Mutating a minibinder against a DUF1579 domain-containing protein

An arginine stood out at this site, a positive charge on a strand near a tryptophan and a hydrophobic loop. It belonged to a DUF1579 domain-containing protein from Alphaproteobacteria, the target of a 79-residue helical minibinder. Every structure and binding outcome here came from computation, not experiment.

Target sequence: MNCRSRRLPWGVIPLLSLMGNAGAAPAVLDGYAGTFSGSGTILEGPDATSHHVSCRFTILQQGATGLSLQGTCWAYLIISRSISADLAWNSRSGQVTGTYTGSRVGTARLSGRQTGTDFDLTIEWPKPLYGDTTAQMMVANLGPDRFRIIVTDRIGANGPVRATTDLTLLRR

Starting binder: MIKEIKEKVKNAKTLKDFDKVWIDLYKVFSQDDVHDVYEDLSELLKANGFSNNPIDKPLPKDIQKIVSDGLFDFIAEHQ

Predicted starting complex, target first:
Amino acid sequence: MNCRSRRLPWGVIPLLSLMGNAGAAPAVLDGYAGTFSGSGTILEGPDATSHHVSCRFTILQQGATGLSLQGTCWAYLIISRSISADLAWNSRSGQVTGTYTGSRVGTARLSGRQTGTDFDLTIEWPKPLYGDTTAQMMVANLGPDRFRIIVTDRIGANGPVRATTDLTLLRR
Amino acid sequence: MIKEIKEKVKNAKTLKDFDKVWIDLYKVFSQDDVHDVYEDLSELLKANGFSNNPIDKPLPKDIQKIVSDGLFDFIAEHQ
């Protein structure tokens, strides 16, 4: 009667093969986790004046689908600002949420999408910055030891969209 | 390009001038090494009371020399 009892152990073999293919960590985390030094430009002040900045960041893995960033940026040798950010994403949907602290207007909310090893995010400022409360952030993996952060914002209600941050970061 | 960088260091008087030197240093030297000397000279300036110096105002001559000597030493060590 029960010739089809549970004597099919061979169904485990495909699972063992999959275990052999599982990476220790997602490629996204490997590309971003670590200590980085970088430089680039920011826009500051009512005239959106360009400044060169130098930065050092530490990025830590936060579970399988999250990152935390802590660091400092310097300008003109003596001006410094602490930067922090946290990202969490859903690996199935690619949805991303997070926070960013380091702007003069306070802590911002981040939301958007993770696509491959990149993040395409909207920044929501707690107060208007350059006449609005949103900006766009791209975080792009440029290779095993390099990534880029670009923030774009409209400067004034009817003004141009400009890069208000453009940083390239290299692993130490 | 090292010769041009040294000339900029020699002629630099303001924080703004020195910051232009670092733009060039990042093109030629290891980014991590350049950032280390940046942090060192930043801390030295702050310790000497220049935490709020205007970026366009010439630094005192002895302070200019501290920064320029630090940059010349860096270039000599990493050439």

The binder's third helix lay across the target's strands, from S37 to R56 and W74, and reached the loop bearing Y76 and L77. Its second helix also touched that loop and target H52. Each mutant was built on the working design, the best binder up to that point.

The first mutation, E39→D, shortened a binder glutamate that formed a salt bridge with target R56 and packed on W74. The mutant was predicted to be a weaker binder than the working design. Aspartate kept the bridge but lost W74, and binder D32 lost its own bridge to R56. Glutamate's extra methylene probably let it serve both target residues.

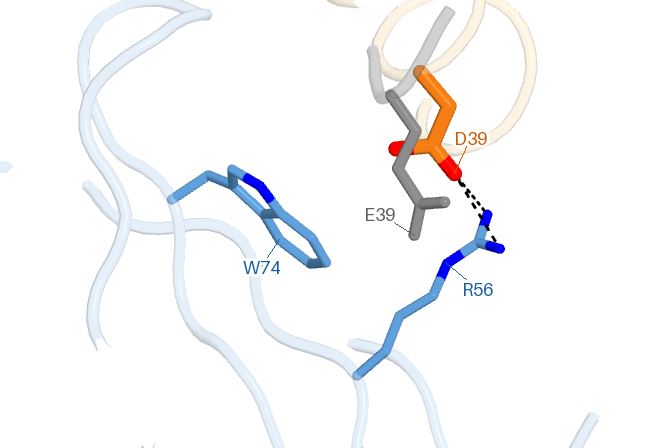
E39→D beside R56 and W74, with the old side chain gray, the new one orange and target residues blue. Only one of the repeated predictions is pictured each time, with dashes for its possible hydrogen bonds; only those that persist from model to model count as bonds in the text.

In D32→E/H35→K, the aspartate had hydrogen-bonded to target S37 and paired with R56 and R172, while the histidine had packed on S54, C55, R56 and W74. Of the two designs, the better predicted binder was the working design, by far. The mutant had no reliable pose. Lysine near R56 may have been repelled, but neither mutation was tested alone.

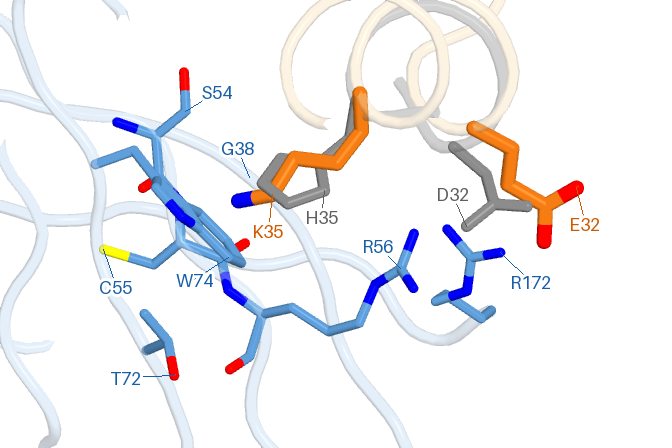
D32→E/H35→K near target S54, R56, W74 and R172.

W22→F/P58→A changed a tryptophan resting on target L77 and a loop proline with no lasting target contact. The calculation placed this mutant above the working design, and both mutations were kept. F22 still packed on L77. Binder Q31 gained a hydrogen bond to the target's T168 backbone, while binder K16 and D19 loosened their hold on Y76. These mixed changes did not clearly explain the gain.

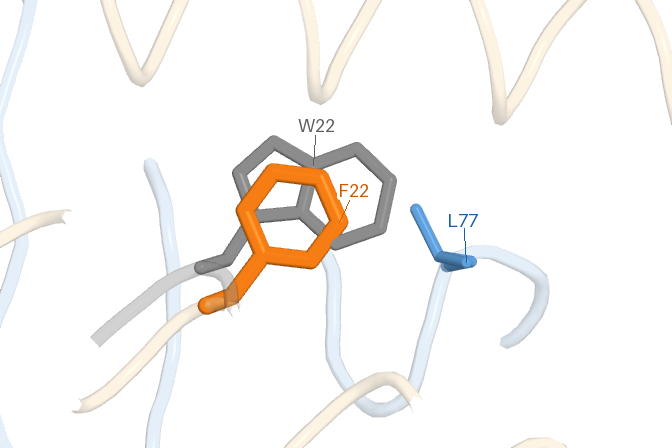
W22→F next to target L77.

E39→K/V67→L reversed the charge facing target R56 and enlarged a fourth-helix valine that made no steady contact. Modelled binding moved sharply downward. Neither new residue held on to the target, and binder Q31 lost its bond to T168. Trading a salt bridge for a like charge was the likelier cause, though V67→L was not separated from it.

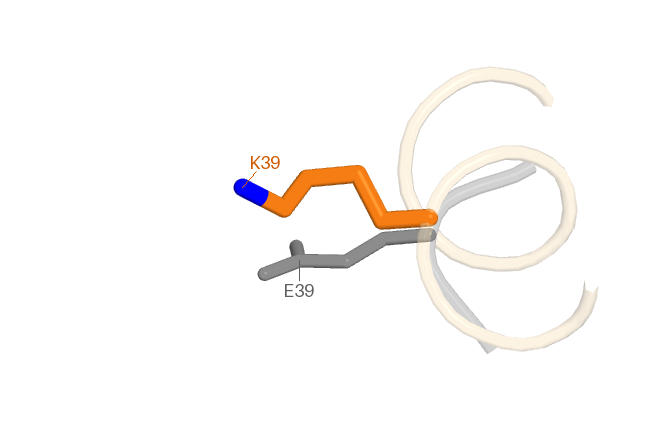
E39→K, with the old binder laid onto the new pose and no target residue close enough to draw.

Next came D32→N, at an aspartate then bonded to target S37 and salt-bridged to R172. The predicted outcome was an improvement, and the mutation was carried forward. Asparagine kept the S37 bond and packing on R172, and added a hydrogen bond to the R171 backbone. Binder S42 also gained packing on L77. An amide can donate hydrogen bonds as well as accept them, which may have outweighed the lost charge.

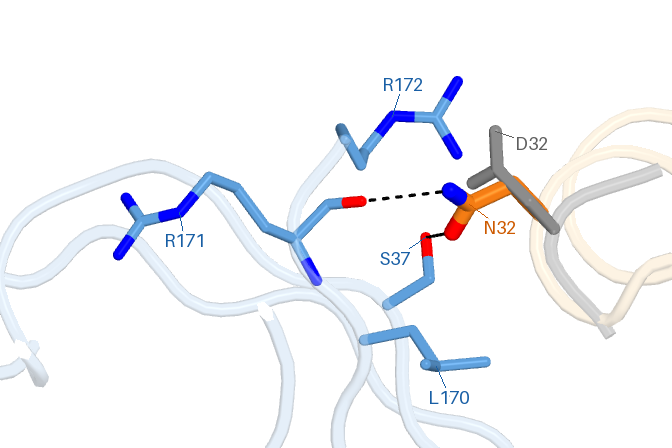
D32→N among target S37, L170, R171 and R172.

S42→A/F50→L removed a hydroxyl bonded to the backbone of target L77 and replaced a phenylalanine that grazed I78. This mutant was a far weaker predicted binder than the working design and lacked a dependable pose. Alanine could not make the serine's side-chain bond, a plausible cause, though F50 may also have supported the binder's fold.

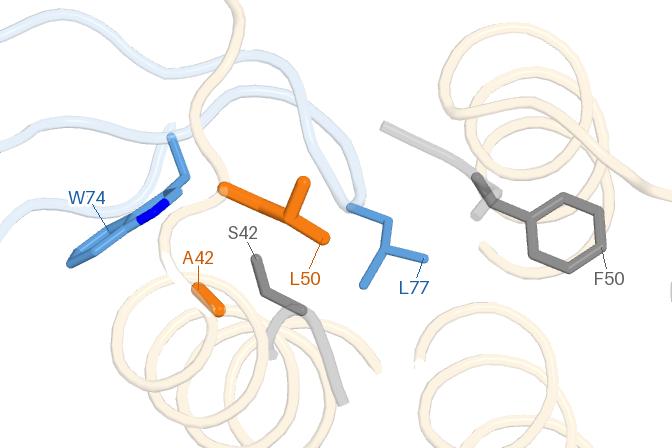
S42→A/F50→L with target W74 and L77.

Q31→M replaced a glutamine that hydrogen-bonded to target S39 and the backbones of S37 and T168, and packed on G38 and L170. Between mutant and working design, the prediction strongly favored the working design. Methionine packed on G38, T168 and L170 but made none of those bonds. In this background, the packing apparently did not repay their loss.

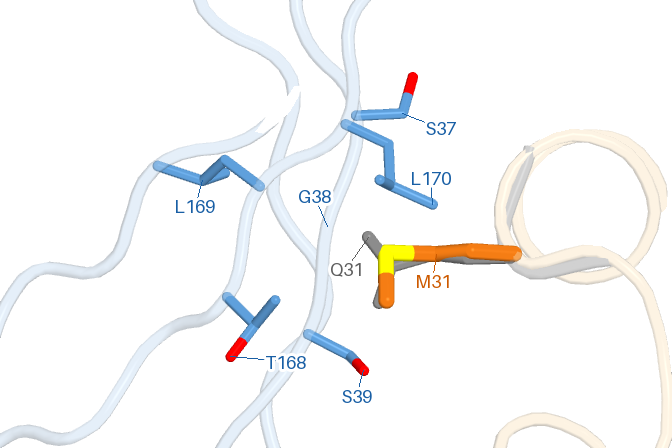
Q31→M near target S37, G38, S39, T168 and L170.

L15→M/Q31→D/Y38→T/N53→F altered that same glutamine, a leucine on target L77 and I78, and an asparagine at the edge of I78. It also replaced a tyrosine that packed on S54, W74 and L77 and bonded to the Y76 and L77 backbones. The computed result fell far below the working design, with no credible pose. Threonine could hardly span the tyrosine's contacts, but any of the mutations could have contributed.

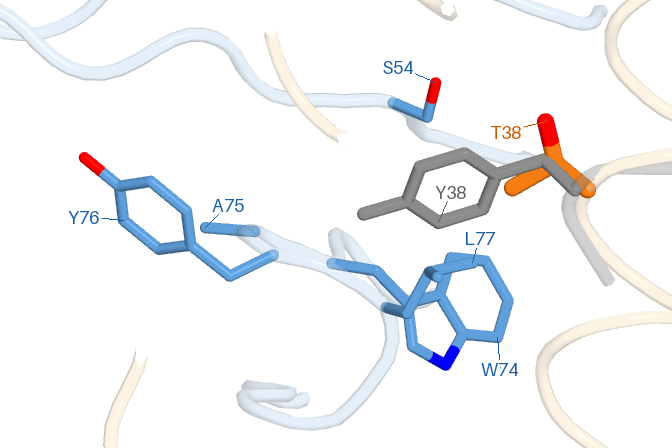
Y38→T near target S54, W74, Y76 and L77, with the mutant laid onto the earlier pose.

D36→E lengthened an aspartate that bridged target R56 and R172. Predicted binding dropped steeply. Glutamate found no steady partner, the pose shifted, and binder Y26 lost its contacts with S39, H52 and S54. Since the charge was unchanged, the fit between the arginines seemed to depend on length.

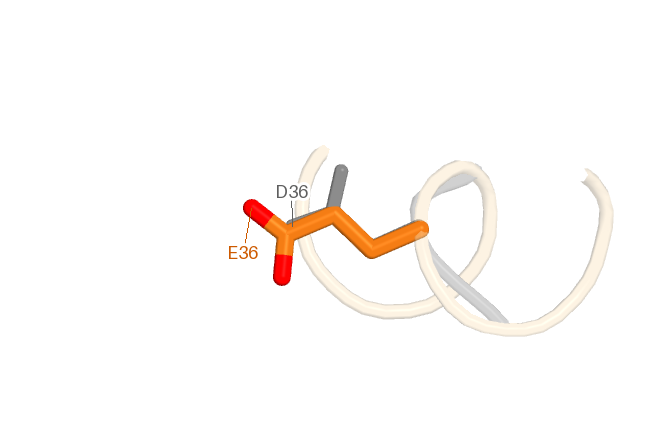
D36→E, with the old binder laid onto the new pose and no target residue within drawing range.

Another mutant carried D19→R/Y38→A/E39→P/F50→M. The old residues had touched target Y76, the S54/W74/L77 patch, R56 and W74, and the fringe of I78, respectively. The modelled outcome was a large decline, without a trustworthy pose. Losing the ring and the acid while putting proline into a helix offered several possible causes.

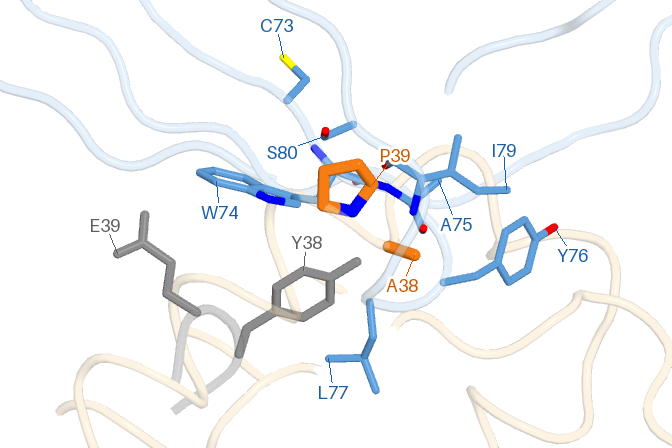
Y38→A/E39→P near target W74, Y76 and L77, with the mutant laid onto the earlier pose.

D19→Y/Q31→S/S51→W/N52→L replaced an aspartate on target Y76, the glutamine bonded to S37, S39 and T168, and two loop residues that brushed I78. The mutant was expected to bind much more weakly than the working design. It could not be placed with confidence. Serine may have been too short for the glutamine's partners, but the blame could not be assigned.

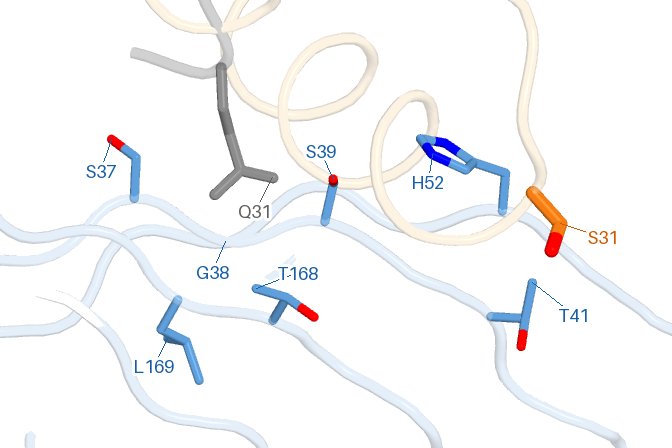
Q31→S near target S37, S39 and T168, with the mutant laid onto the earlier pose.

Q31→M/H35→Q/L41→V/N53→H changed the same glutamine, the histidine lying on target S37, S54, C55, R56 and W74, and residues just reaching L77 and I78. Of the two, the better predicted binder was the mutant, which became the working design. M31 now spread over S37, G38, S39, T168 and L170, Q35 touched only S37, V41 packed on L77, and H53 still skimmed I78. Methionine had fared badly alone, so its companions probably changed how the helix sat.

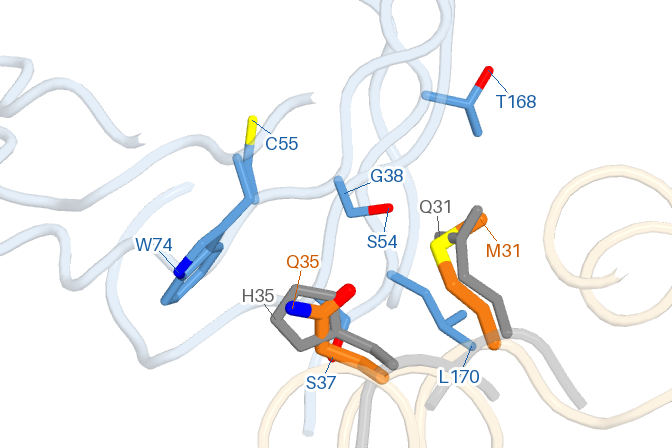
Q31→M/H35→Q with target S37, G38, S54, W74, T168 and L170.

F22→P/E39→R replaced the ring on target L77 and the glutamate on R56 and W74. The calculation put the mutant well below the working design. R39 still touched W74 but brought a positive charge close to R56. P22 left L77, and binder Y38 lost S54 and W74. Repulsion and a proline-distorted helix were both plausible.

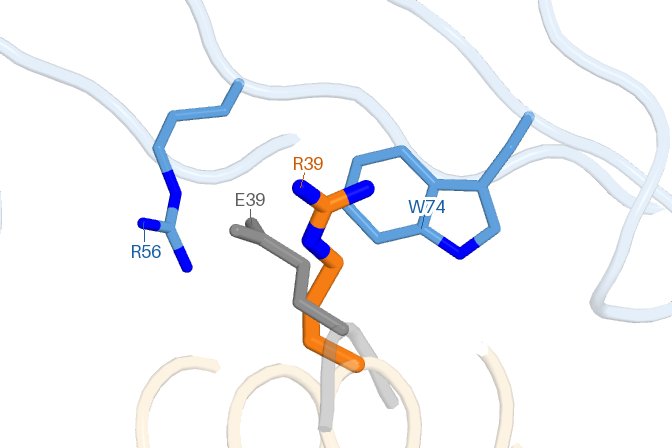
E39→R beside target R56 and W74.

E39→A/F50→W trimmed that glutamate and enlarged the phenylalanine at the margin of target I78. In the model, binding moved far downward. The pose shifted and neither new residue kept a steady contact. As with the other replacements at 39, losing glutamate's combined charge and reach was a likely contributor.

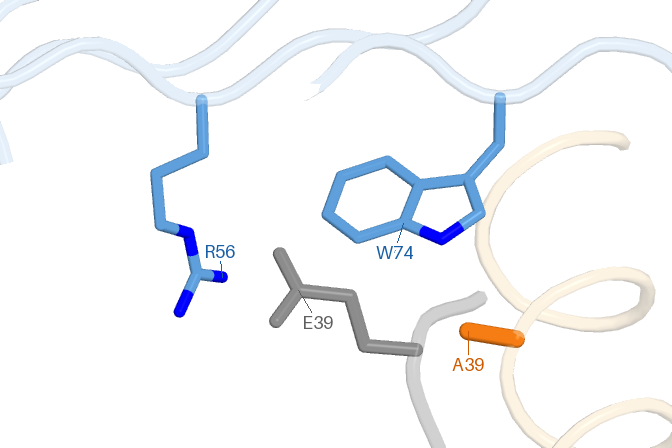
E39→A with target R56 and W74.

The next change was Q35→H, at a glutamine touching only target S37. Predicted binding was essentially unchanged, and glutamine stayed. Histidine packed on S37, S54, C55 and W74, so more contact brought no evident benefit. This also suggested that L41→V, N53→H or both, rather than Q35, had made M31 workable.

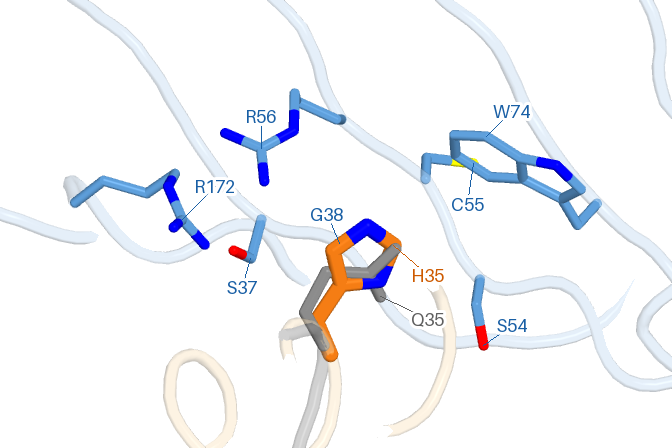
Q35→H among target S37, S54, C55 and W74.

K16→I/F50→W changed residues that only lightly touched target Y76 and I78. The mutant was predicted to bind about as well as the working design and was not kept. I16 packed on Y76, while W50 stayed peripheral. The apparent tolerance of W50 pointed toward E39→A as the cause of the earlier pair's decline.

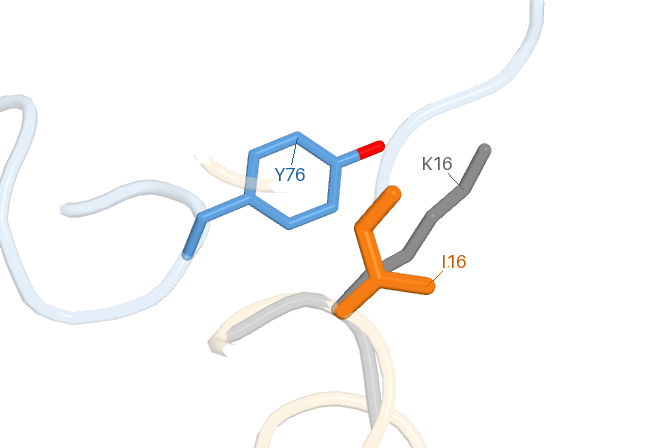
K16→I beside target Y76.

The best design overall carried W22→F/Q31→M/D32→N/H35→Q/L41→V/N53→H/P58→A. It was predicted to bind far better than the starting binder, with a confidently modelled interface.

Final binder: MIKEIKEKVKNAKTLKDFDKVFIDLYKVFSMNDVQDVYEDVSELLKANGFSNHPIDKALPKDIQKIVSDGLFDFIAEHQ

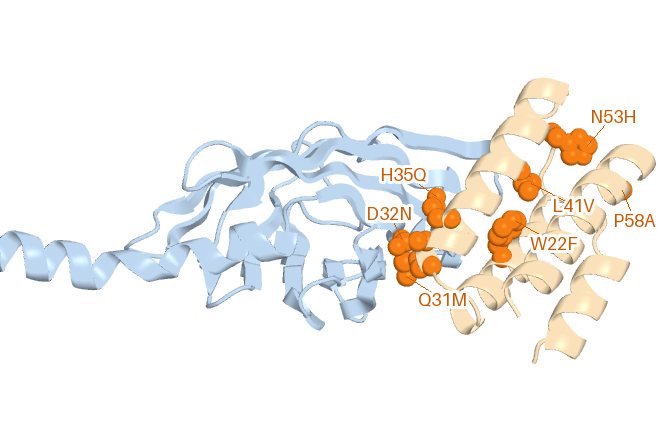
The final complex, with the target pale blue, the binder pale orange and side chains that differ from the start as orange spheres.

For this target, the predictions favored binder acids of particular lengths: aspartate at 36 between target R56 and R172, and glutamate at 39 across R56 and W74. At 32 they preferred asparagine, bonded to S37 and the R171 backbone. Methionine at 31 suited the surface around G38 and L170, but only alongside V41 and H53, while position 35 accepted glutamine or histidine.

The target's Y76, L77 and I78 were met by hydrophobic binder residues L15, F22, V41, L45 and I55. Binder Y38 and S42 bonded to the L77 backbone and seemed worth preserving, although they were changed only in combinations. Binder Y26, on target S39, H52 and S54, went untested. The predictions argued against swapping the lengths of the acids at 36 and 39 and, less directly, against positive charges near R56 and prolines in the contacting helices.